A methionine on a strand of the major sperm protein of Strongyloidea nematodes lay in the middle of the binding site, its flexible, nonpolar side chain surrounded by a mixture of polar and hydrophobic neighbours. A 64-residue minibinder against this target was mutated in successive rounds, each starting from the best design so far, called the reference. All structures were modelled, and every statement about binding is a prediction drawn from the modelled interface, not a measurement.

Target sequence: MAEPSKPTQPTEEKSEKITPEKALSVDPDCAYFNVTGGKSDHMLVNLGEGRLAVKIRCSNNNLYRVSPSAMFIEAGQCQNLVVIRSAGPARSDKLILQFLQCDKDVEDCKEFFKQADKNGLKPETLRITLRMVGDKGYRVIPSREVTDDAIS

Starting binder sequence: QLKLSYDFKNFEEFRAFFKEYSPELKAEYKKQGLSDKEAEKKVQSIKAKNYVIYKEYMKALAAQ

Co-folded model of the target and the binder:
């Protein structure tokens, strides 16, 4: 996002976009690819109390494939989104993740979005920015043993 | 099971951890008799629960 367009708010809402204002969270919200192509994994988490229908749109369907392109996520669940880039020229692109609350009896996600559109219901959105990278570098990951006593 | 080591500094660390842990957890559920699909759902639920905890701690730290 270009910073110059929104000056003043001491807590501009974009600084907390992932938390409590939206039912869906995506991490990471940016991916980096070489011109030789690659694969990126993104976690979608339903932070809300109801079931979500999600549909993914891409600015360049010739260069990128996503899997799945539509899905349901139950409250408190997560889903993996795989983004695959073909070899091709350097450019910036984006994914738009549209999402809506839906009842448990909805079975066809894409049809649900078609019906919502006909009824004038506008989905909320999130974005994944698709960028080019030179070197991915390494990551420092926790090496400490993990127990789940607090979780199970 | 899982006890978060807490201090994932960012989502990349969270994801790297679960990339290694998820297959181990899935295999354990399958040894317990769950189908591939059942084990996968269990793994995803555990991952989501831990993500929520991670985000709540990060939110609490930011709010002070």
């Amino acid at each position: 996002m270009a910073e110059p367009s929104k000056p003043t708010q001491p807590t501009e809402e974009k600084s907390e976009k992932i938390t409590p204002e939206k039912a869906l969270s995506v991490d990471p919200d940016c991916a980096y690819f070489n011109v030789t192509g690659g694969k990126s994994d993104h976690m979608l988490v339903n932070l809300g109390e109801g079931r979500l229908a999600v549909k993914i749109r891409c600015s360049n369907n010739n260069l990128y494939r996503v899997s799945p392109s539509a899905m349901f996520i139950e409250a408190g669940q997560c889903q993996n989104l795989v983004v695959i880039r073909s070899a091709g020229p350097a450019r910036s692109d984006k994914l738009i993740l549209q999402f809506l609350q839906c009842d448990k009896d909805v079975e066809d996600c894409k049809e649900f979005f078609k019906q919502a559109d006909k009824n004038g219901l506008k989905p909320e959105t999130l974005r994944i920015t698709l960028r080019m990278v030179g070197d991915k570098g390494y990551r420092v990951i926790p090496s400490r043993e993990v127990t789940d006593d607090a979780i199970s | 099971q899982l006890k978060l080591s807490y201090d994932f500094k960012n989502f990349e660390e969270f994801r790297a951890f679960f990339k290694e842990y998820s297959p181990e957890l899935k295999a354990e559920y399958k040894k317990q008799g769950l189908s591939d699909k059942e084990a996968e759902k269990k793994v995803q639920s555990i991952k989501a629960k831990n993500y929520v905890i991670y985000k709540e701690y990060m939110k609490a730290l930011a709010a002070q």

The starting binder met the target with two helices. From the first, Phe11 lay against target Asp27, Pro28 and Met43, Phe14 rested on Met43, and Arg15 touched Pro28 while hydrogen bonding to the backbone of target Asp41. From the second, Gln44, Ser45, Lys47 and Ala48 lined the target strand carrying Gln77 and Cys78, with Lys47 also reaching Met43. Binder Tyr51 covered target Asp27, Met43 and Val45 and formed hydrogen bonds to target Ser25 and Asp27.

## Round 1: Phe11

The binder received tyrosine in place of Phe11, whose ring lay against target Asp27, Pro28 and Met43. Predicted binding was reduced, and the starting design remained the reference. The variant could not be placed reliably on the target. Tyrosine adds only a hydroxyl, so this spot probably lacked either the room for that group or a partner to compensate for burying it.

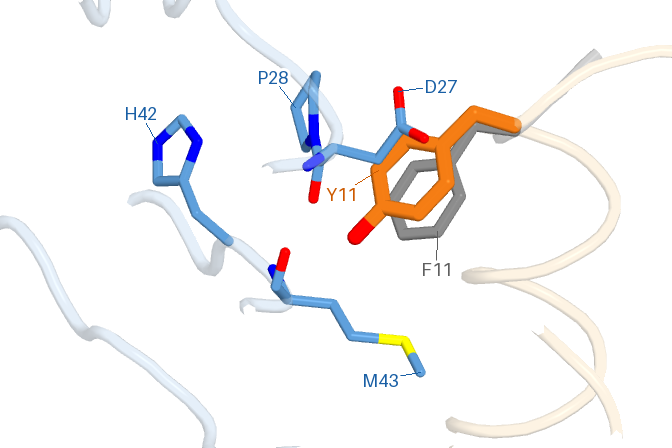
Tyrosine (orange) in place of binder Phe11 (gray), laid onto the earlier pose, with target Asp27, Pro28, His42 and Met43 in blue. In every panel, a dashed line is a polar contact in that particular model; the text follows the consensus of the predictions, so the two can differ.

## Round 2: Leu2

Tyrosine was introduced in place of Leu2, a loop residue near the binder's amino terminus with no lasting target contact. The mutation left predicted binding essentially unchanged and was not kept. Although the pose shifted, the tyrosine found no steady partner either, which may explain why its larger ring added nothing.

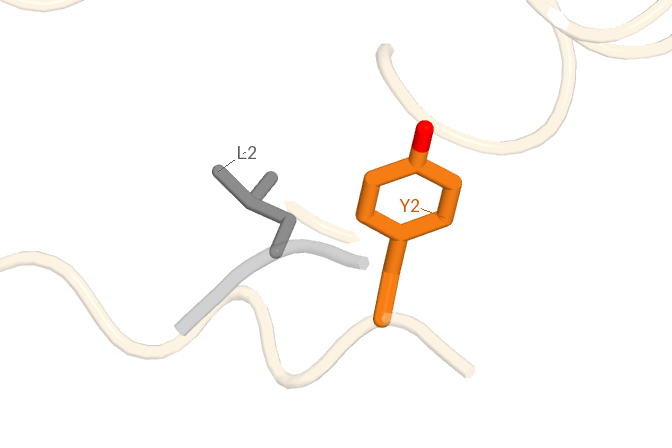
Tyrosine in place of binder Leu2, with the old binder laid onto the new pose and no target residue close enough to draw.

## Round 3: Lys41

In the second helix, serine was put in place of Lys41, which only grazed target Gln77. Predicted binding improved, and the variant became the reference. Ser41 formed a hydrogen bond to Gln77, while the pose shifted and binder Tyr51 lost its hydrogen bond to target Ser25. A short hydroxyl side chain can pair with an amide while giving up less freedom of motion than a lysine would, and this may have outweighed the loss.

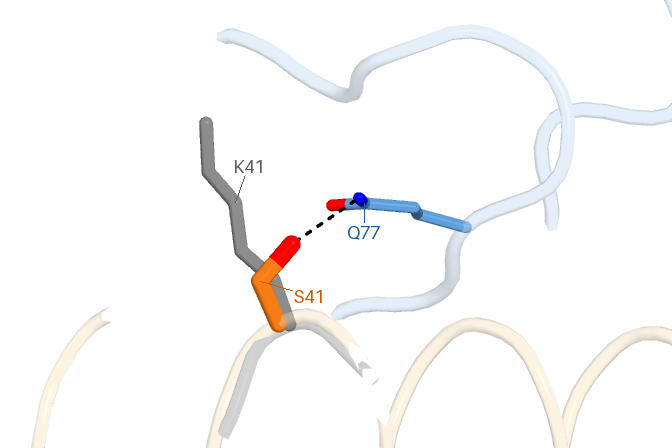
Serine in place of binder Lys41 beside target Gln77, with the old binder laid onto the new pose.

## Round 4: Arg15

This round tested glutamine in place of Arg15, a first-helix residue that by now only brushed target Pro28 and Asp41. The result was improved predicted binding, so Gln15 was carried forward. In a shifted pose, it made light contact with target Asp41, Met43 and Asn80. Such faint contacts do not explain the gain, although a shorter, neutral side chain may have let the helix settle more favorably.

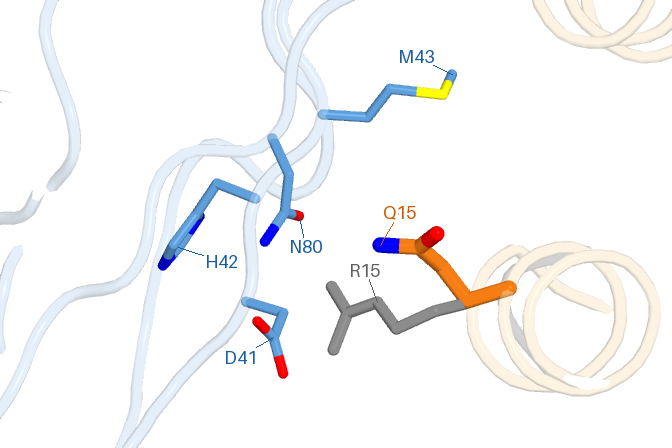
Glutamine in place of binder Arg15 near target Asp41, His42, Met43 and Asn80, with the old binder laid onto the new pose.

## Round 5: Phe11 and Ile46

Lysine in place of Phe11 was combined with valine in place of Ile46. Phe11 covered target Asp27, Pro28 and Met43, whereas Ile46, in the second helix, had no steady contact. Predicted binding was greatly reduced, and the pair was discarded. No dependable pose emerged. Exchanging an aromatic ring for a charge beside proline and methionine was the likelier cause, though this round did not separate the mutations.

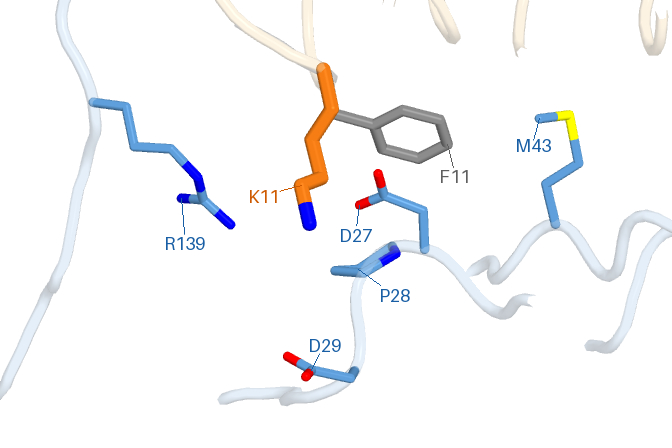
Lysine in place of binder Phe11, laid onto the earlier pose, with target Asp27, Pro28, Asp29, Met43 and Arg139.

## Round 6: Phe8

Leucine was tried in place of Phe8, a binder loop residue that did not consistently touch the target. The mutation reduced predicted binding and was dropped. Leu8 also stayed off the target, and the pose moved. The contacts offered no explanation, but the ring may have helped support the start of the first helix.

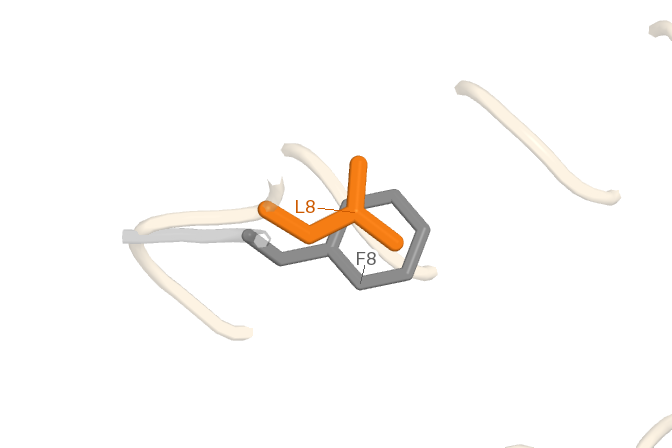
Leucine in place of binder Phe8, with no target residue near enough to show.

## Round 7: Phe11

The binder was given tryptophan in place of Phe11, the first-helix ring resting on target Asp27, Pro28 and Met43. With predicted binding reduced, the reference stood. Trp11 touched the same residues, but in an altered pose. Binder Gln44 gained contact with target Gln77 and Tyr51 recovered its hydrogen bond to target Ser25, while Ala48 lost contact with target Cys78. The larger ring apparently fitted only by displacing the binder, at a cost the added contacts did not repay.

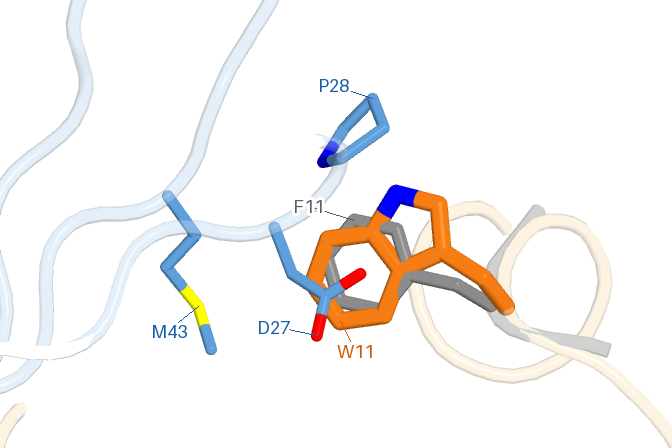
Tryptophan in place of binder Phe11 against target Asp27, Pro28 and Met43, with the old binder laid onto the new pose.

## Round 8: Asp7 and Leu25

The variant carried tyrosine in place of Asp7, in the loop, and tryptophan in place of Leu25, in the first helix. Neither original residue held a steady target contact. Predicted binding was reduced, and neither mutation was retained. The pose changed without either new ring engaging the target, so the contacts did not reveal which mutation was responsible or why.

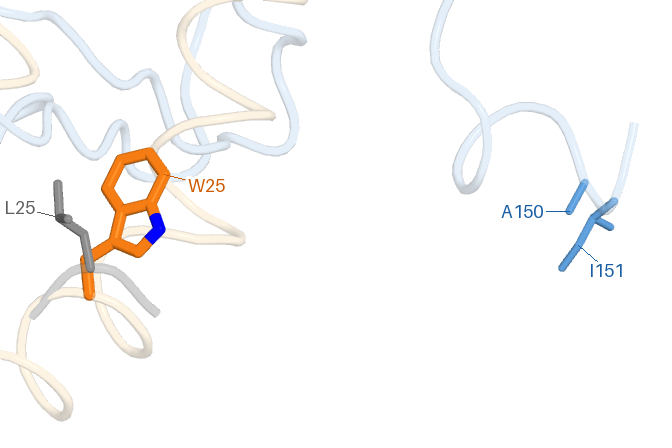
Tryptophan in place of binder Leu25, with target Ala150 and Ile151.

## Round 9: Tyr57

Arginine was introduced in place of Tyr57, which sat late in the second helix without a regular target partner. This improved predicted binding and gave a new reference. The pose shifted, but Arg57 formed no persistent contact that could account for the gain. Added positive charge or arginine's greater preference for helices might have acted indirectly.

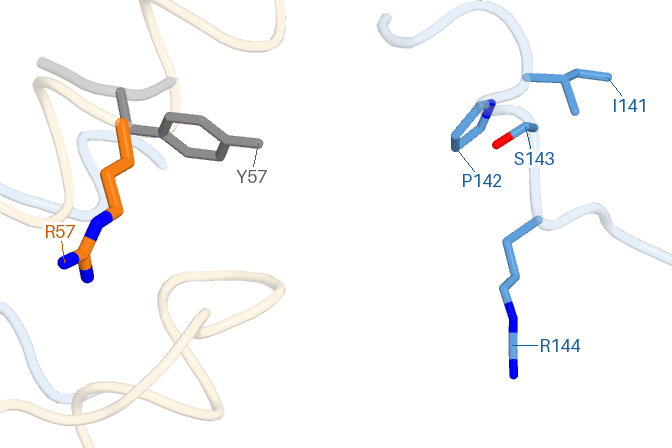
Arginine in place of binder Tyr57, with target Ile141, Pro142, Ser143 and Arg144.

## Round 10: Phe11 and Tyr51

Tyrosine in place of Phe11 was paired with lysine in place of Tyr51. Phe11 contacted target Asp27, Pro28 and Met43, while Tyr51 lay over target Asp27, Met43 and Val45 and hydrogen bonded to Asp27. A large reduction in predicted binding followed, and the variant was rejected. It had no well-defined pose. Tyr11 alone had done less harm in an earlier reference, suggesting that removing Tyr51 added to the damage. Lysine could in principle pair with an aspartate, but it offers no flat ring to cover the nonpolar neighbours.

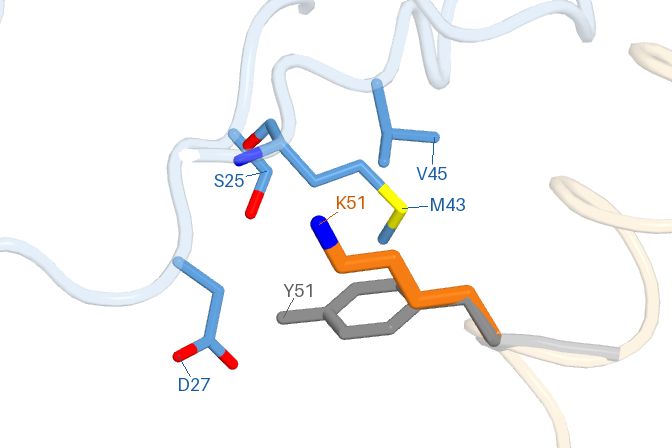
Lysine in place of binder Tyr51, laid onto the earlier pose, with target Ser25, Asp27, Met43 and Val45.

## Round 11: Phe14 and Gln44

Tyrosines were put in place of both Phe14, which rested on target Met43, and Gln44, which lay along target Gln77 and Cys78. Predicted binding was sharply reduced, leaving the reference as it was. The binder's position became uncertain. A hydroxyl may have been unwelcome beside the methionine, or a rigid ring at position 44 may have crowded the target strand, and the two effects could not be told apart.

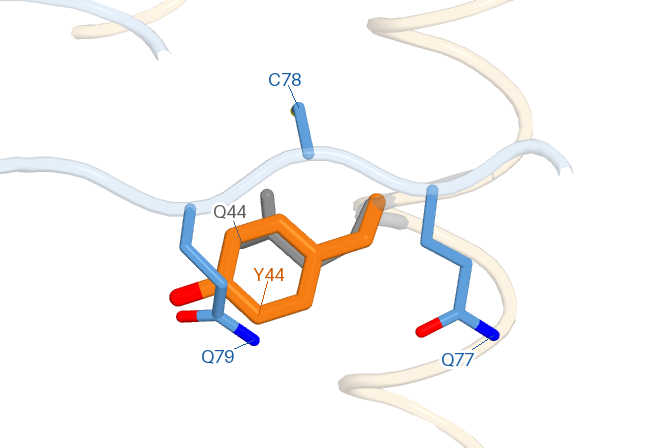
Tyrosine in place of binder Gln44, laid onto the earlier pose, with target Gln77, Cys78 and Gln79.

## Round 12: Phe11, Gln15 and Ser41

This round combined leucine in place of Phe11, glutamate in place of Gln15 and tryptophan in place of Ser41. Phe11 covered target Asp27, Pro28 and Met43, Gln15 skimmed target Asp41 and Asn80, and Ser41 hydrogen bonded to target Gln77. Together the mutations greatly reduced predicted binding, and all were discarded. No reliable pose was obtained. Any of them could have contributed, since leucine offers less surface than phenylalanine, glutamate would bring negative charge near an aspartate, and tryptophan replaces a small polar contact with bulk.

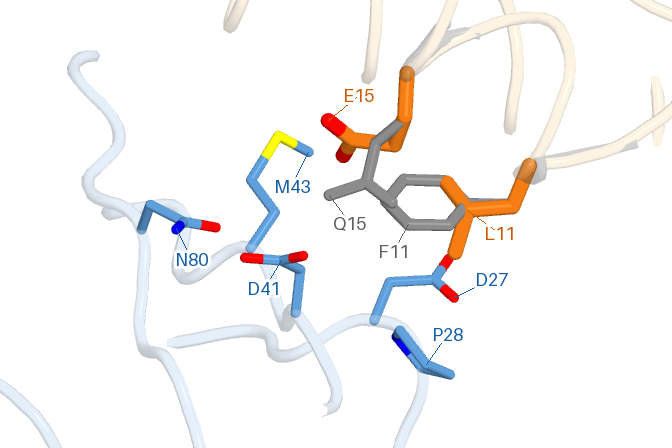
Leucine in place of binder Phe11 and glutamate in place of Gln15, laid onto the earlier pose, with target Asp27, Pro28, Asp41, Met43 and Asn80.

## Round 13: Ser45 and Ala48

The second helix received aspartate in place of Ser45, then in glancing contact with target Gly76 and Gln77, and serine in place of Ala48, which sat against Gln77. Predicted binding was strongly reduced, and the reference was retained. The variant adopted no convincing pose. Both replacements are more polar and costlier to strip of water, which plausibly mattered where helix and strand came close, although neither was tested alone.

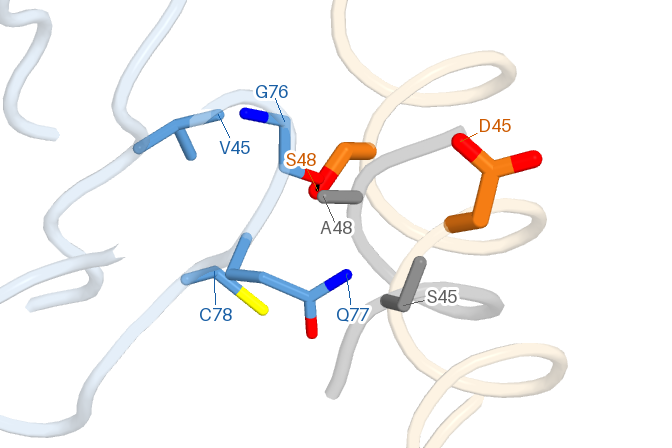
Aspartate in place of binder Ser45 and serine in place of Ala48, with target Val45, Gly76, Gln77 and Cys78.

## Round 14: Tyr6, Lys31 and Ile46

The mutations were lysine in place of Tyr6 in the loop, alanine in place of Lys31 in the first helix, and valine in place of Ile46 in the second. None of these positions steadily touched the target. Predicted binding improved, and all three entered the reference. The new residues also lacked steady contacts, leaving the gain unexplained and unassigned. The presence of Val46 here did support the inference that Lys11 had caused the loss in round 5.

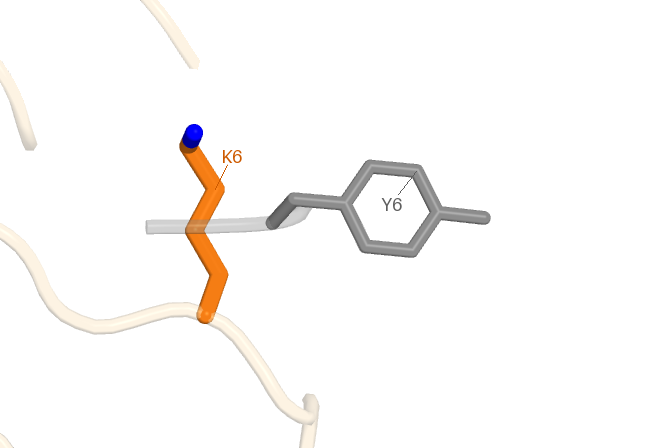
Lysine in place of binder Tyr6, with no target residue within drawing range.

## Round 15: Ala48

Leucine was tested in place of Ala48, whose methyl group was tucked against target Gln77 and Cys78. Predicted binding was reduced by a wide margin, so alanine stayed. The variant could not be positioned with confidence. Leucine is also nonpolar and favors helices, which pointed to size as the problem: its branched side chain probably held the second helix away from the strand.

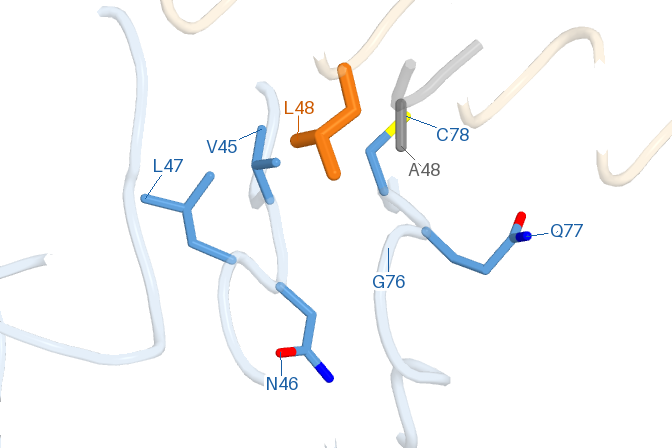
Leucine in place of binder Ala48, with target Val45, Asn46, Leu47, Gly76, Gln77 and Cys78.

## Round 16: Asp7 and Glu24

Isoleucine in place of Asp7 and arginine in place of Glu24 removed acidic side chains from the loop and first helix, neither in stable contact with the target. Predicted binding was about the same, and the pair was not adopted. Neither new residue engaged the target. Making the binder more positive thus seemed insufficient in itself, unless the mutations had offsetting effects.

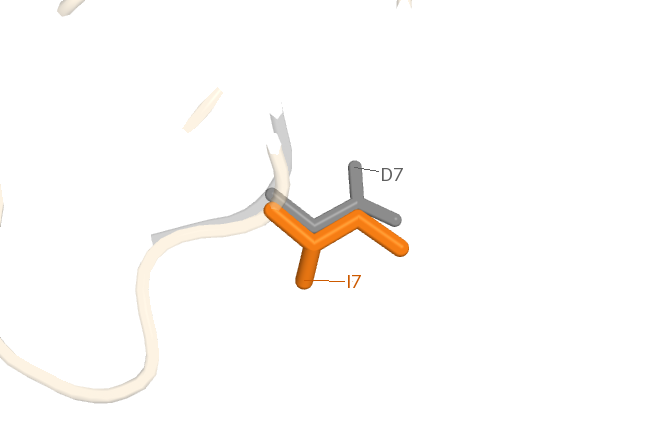
Isoleucine in place of binder Asp7, with the old binder laid onto the new pose and no target residue close enough to draw.

## Round 17: Leu61

Near the end of the second helix, lysine was put in place of Leu61, which had no sustained target contact. No appreciable change in predicted binding resulted, and the reference kept its leucine. Lys61 likewise remained out of contact, consistent with a position that tolerated either a hydrophobic or a charged side chain.

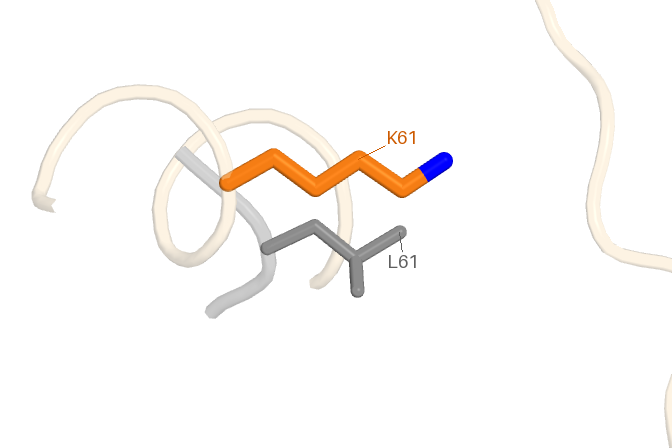
Lysine in place of binder Leu61, with no target residue near enough to show.

## Round 18: Lys59

Arginine was tried in place of Lys59, another second-helix residue without a steady partner on the target. Predicted binding stayed roughly level, and the mutation was set aside. Arg59 gained no contact, and preserving the charge outside the interface presumably altered little.

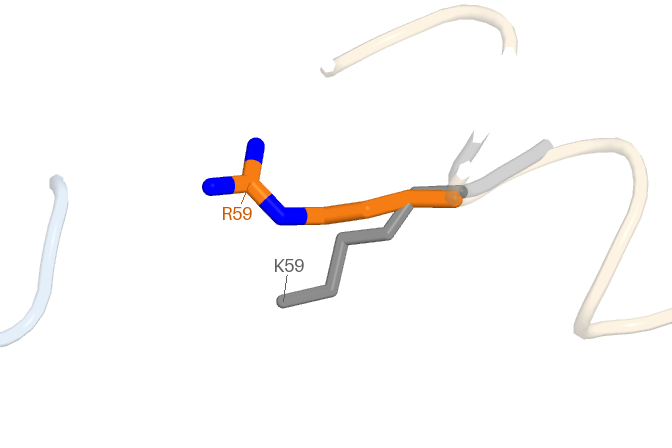
Arginine in place of binder Lys59, with the old binder laid onto the new pose and no target residue within drawing range.

## Round 19: Glu24 and Lys47

Arginines were introduced in place of Glu24, which made no lasting target contact, and Lys47, which stretched from the second helix across target Met43 and Cys78. Predicted binding was improved, and both were kept. Arg24 stayed out of contact, while Arg47 preserved the lysine's packing and added a hydrogen bond to target Asn80. Its longer reach and guanidinium group offer a plausible explanation, particularly as the pair containing Arg24 in round 16 had brought no gain, but no variant isolated Arg47.

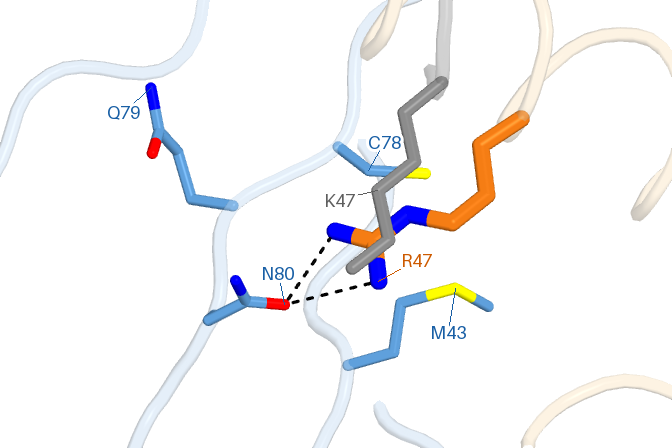
Arginine in place of binder Lys47, with target Met43, Cys78, Gln79 and Asn80.

## The final design

The round 19 variant was the best overall, with a confidently modelled interface and predicted binding greatly improved over the start. It carried Lys6, Gln15, Arg24, Ala31, Ser41, Val46, Arg47 and Arg57.

Final binder sequence: QLKLSKDFKNFEEFQAFFKEYSPRLKAEYKAQGLSDKEAESKVQSVRAKNYVIYKERMKALAAQ

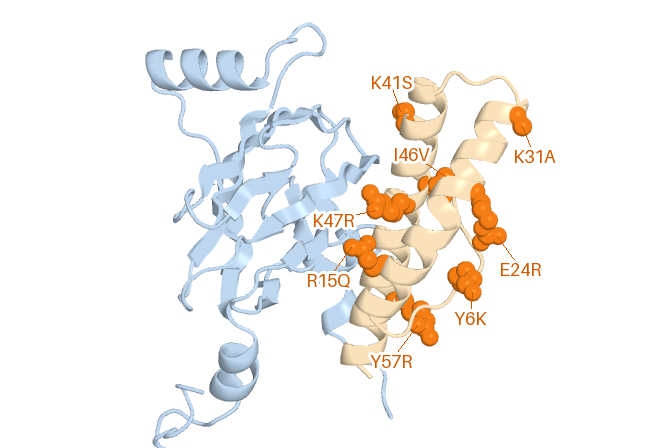
The whole final complex, with the target in pale blue, the binder in pale orange and side chains that differ from the start as orange spheres.

## What the predictions favored

The predictions favored aromatic cover over target Met43 and its neighbours, supplied by binder Phe11, Phe14 and Tyr51. The evidence was clearest at position 11, where phenylalanine outperformed both tyrosine and tryptophan. Phe14 and Tyr51 were changed only in combinations, all strongly unfavorable, and Tyr51 appeared well suited because it joined ring packing to a hydrogen bond with target Asp27.

Along the target strand from Gln77 to Asn80, the models favored a closely fitting helix. Small polar side chains at binder positions 41 and 45, both serines, hydrogen bonded to Gln77, while Gln44 lay against Gln77 and Cys78 and made a backbone-to-backbone hydrogen bond with Cys78. Position 48 suited a small, nonpolar alanine, and position 47 a long side chain, with arginine able to cross Met43 and Cys78 and reach Asn80.

On these predictions, the changes to avoid were replacing Phe11, adding bulk at position 48 and, on the weaker evidence of combined mutations, disturbing the other interface aromatics or putting large rings or extra polarity against the strand. Mutations outside the interface improved, reduced or preserved predicted binding for reasons the contacts did not show, so such positions could not be assumed neutral.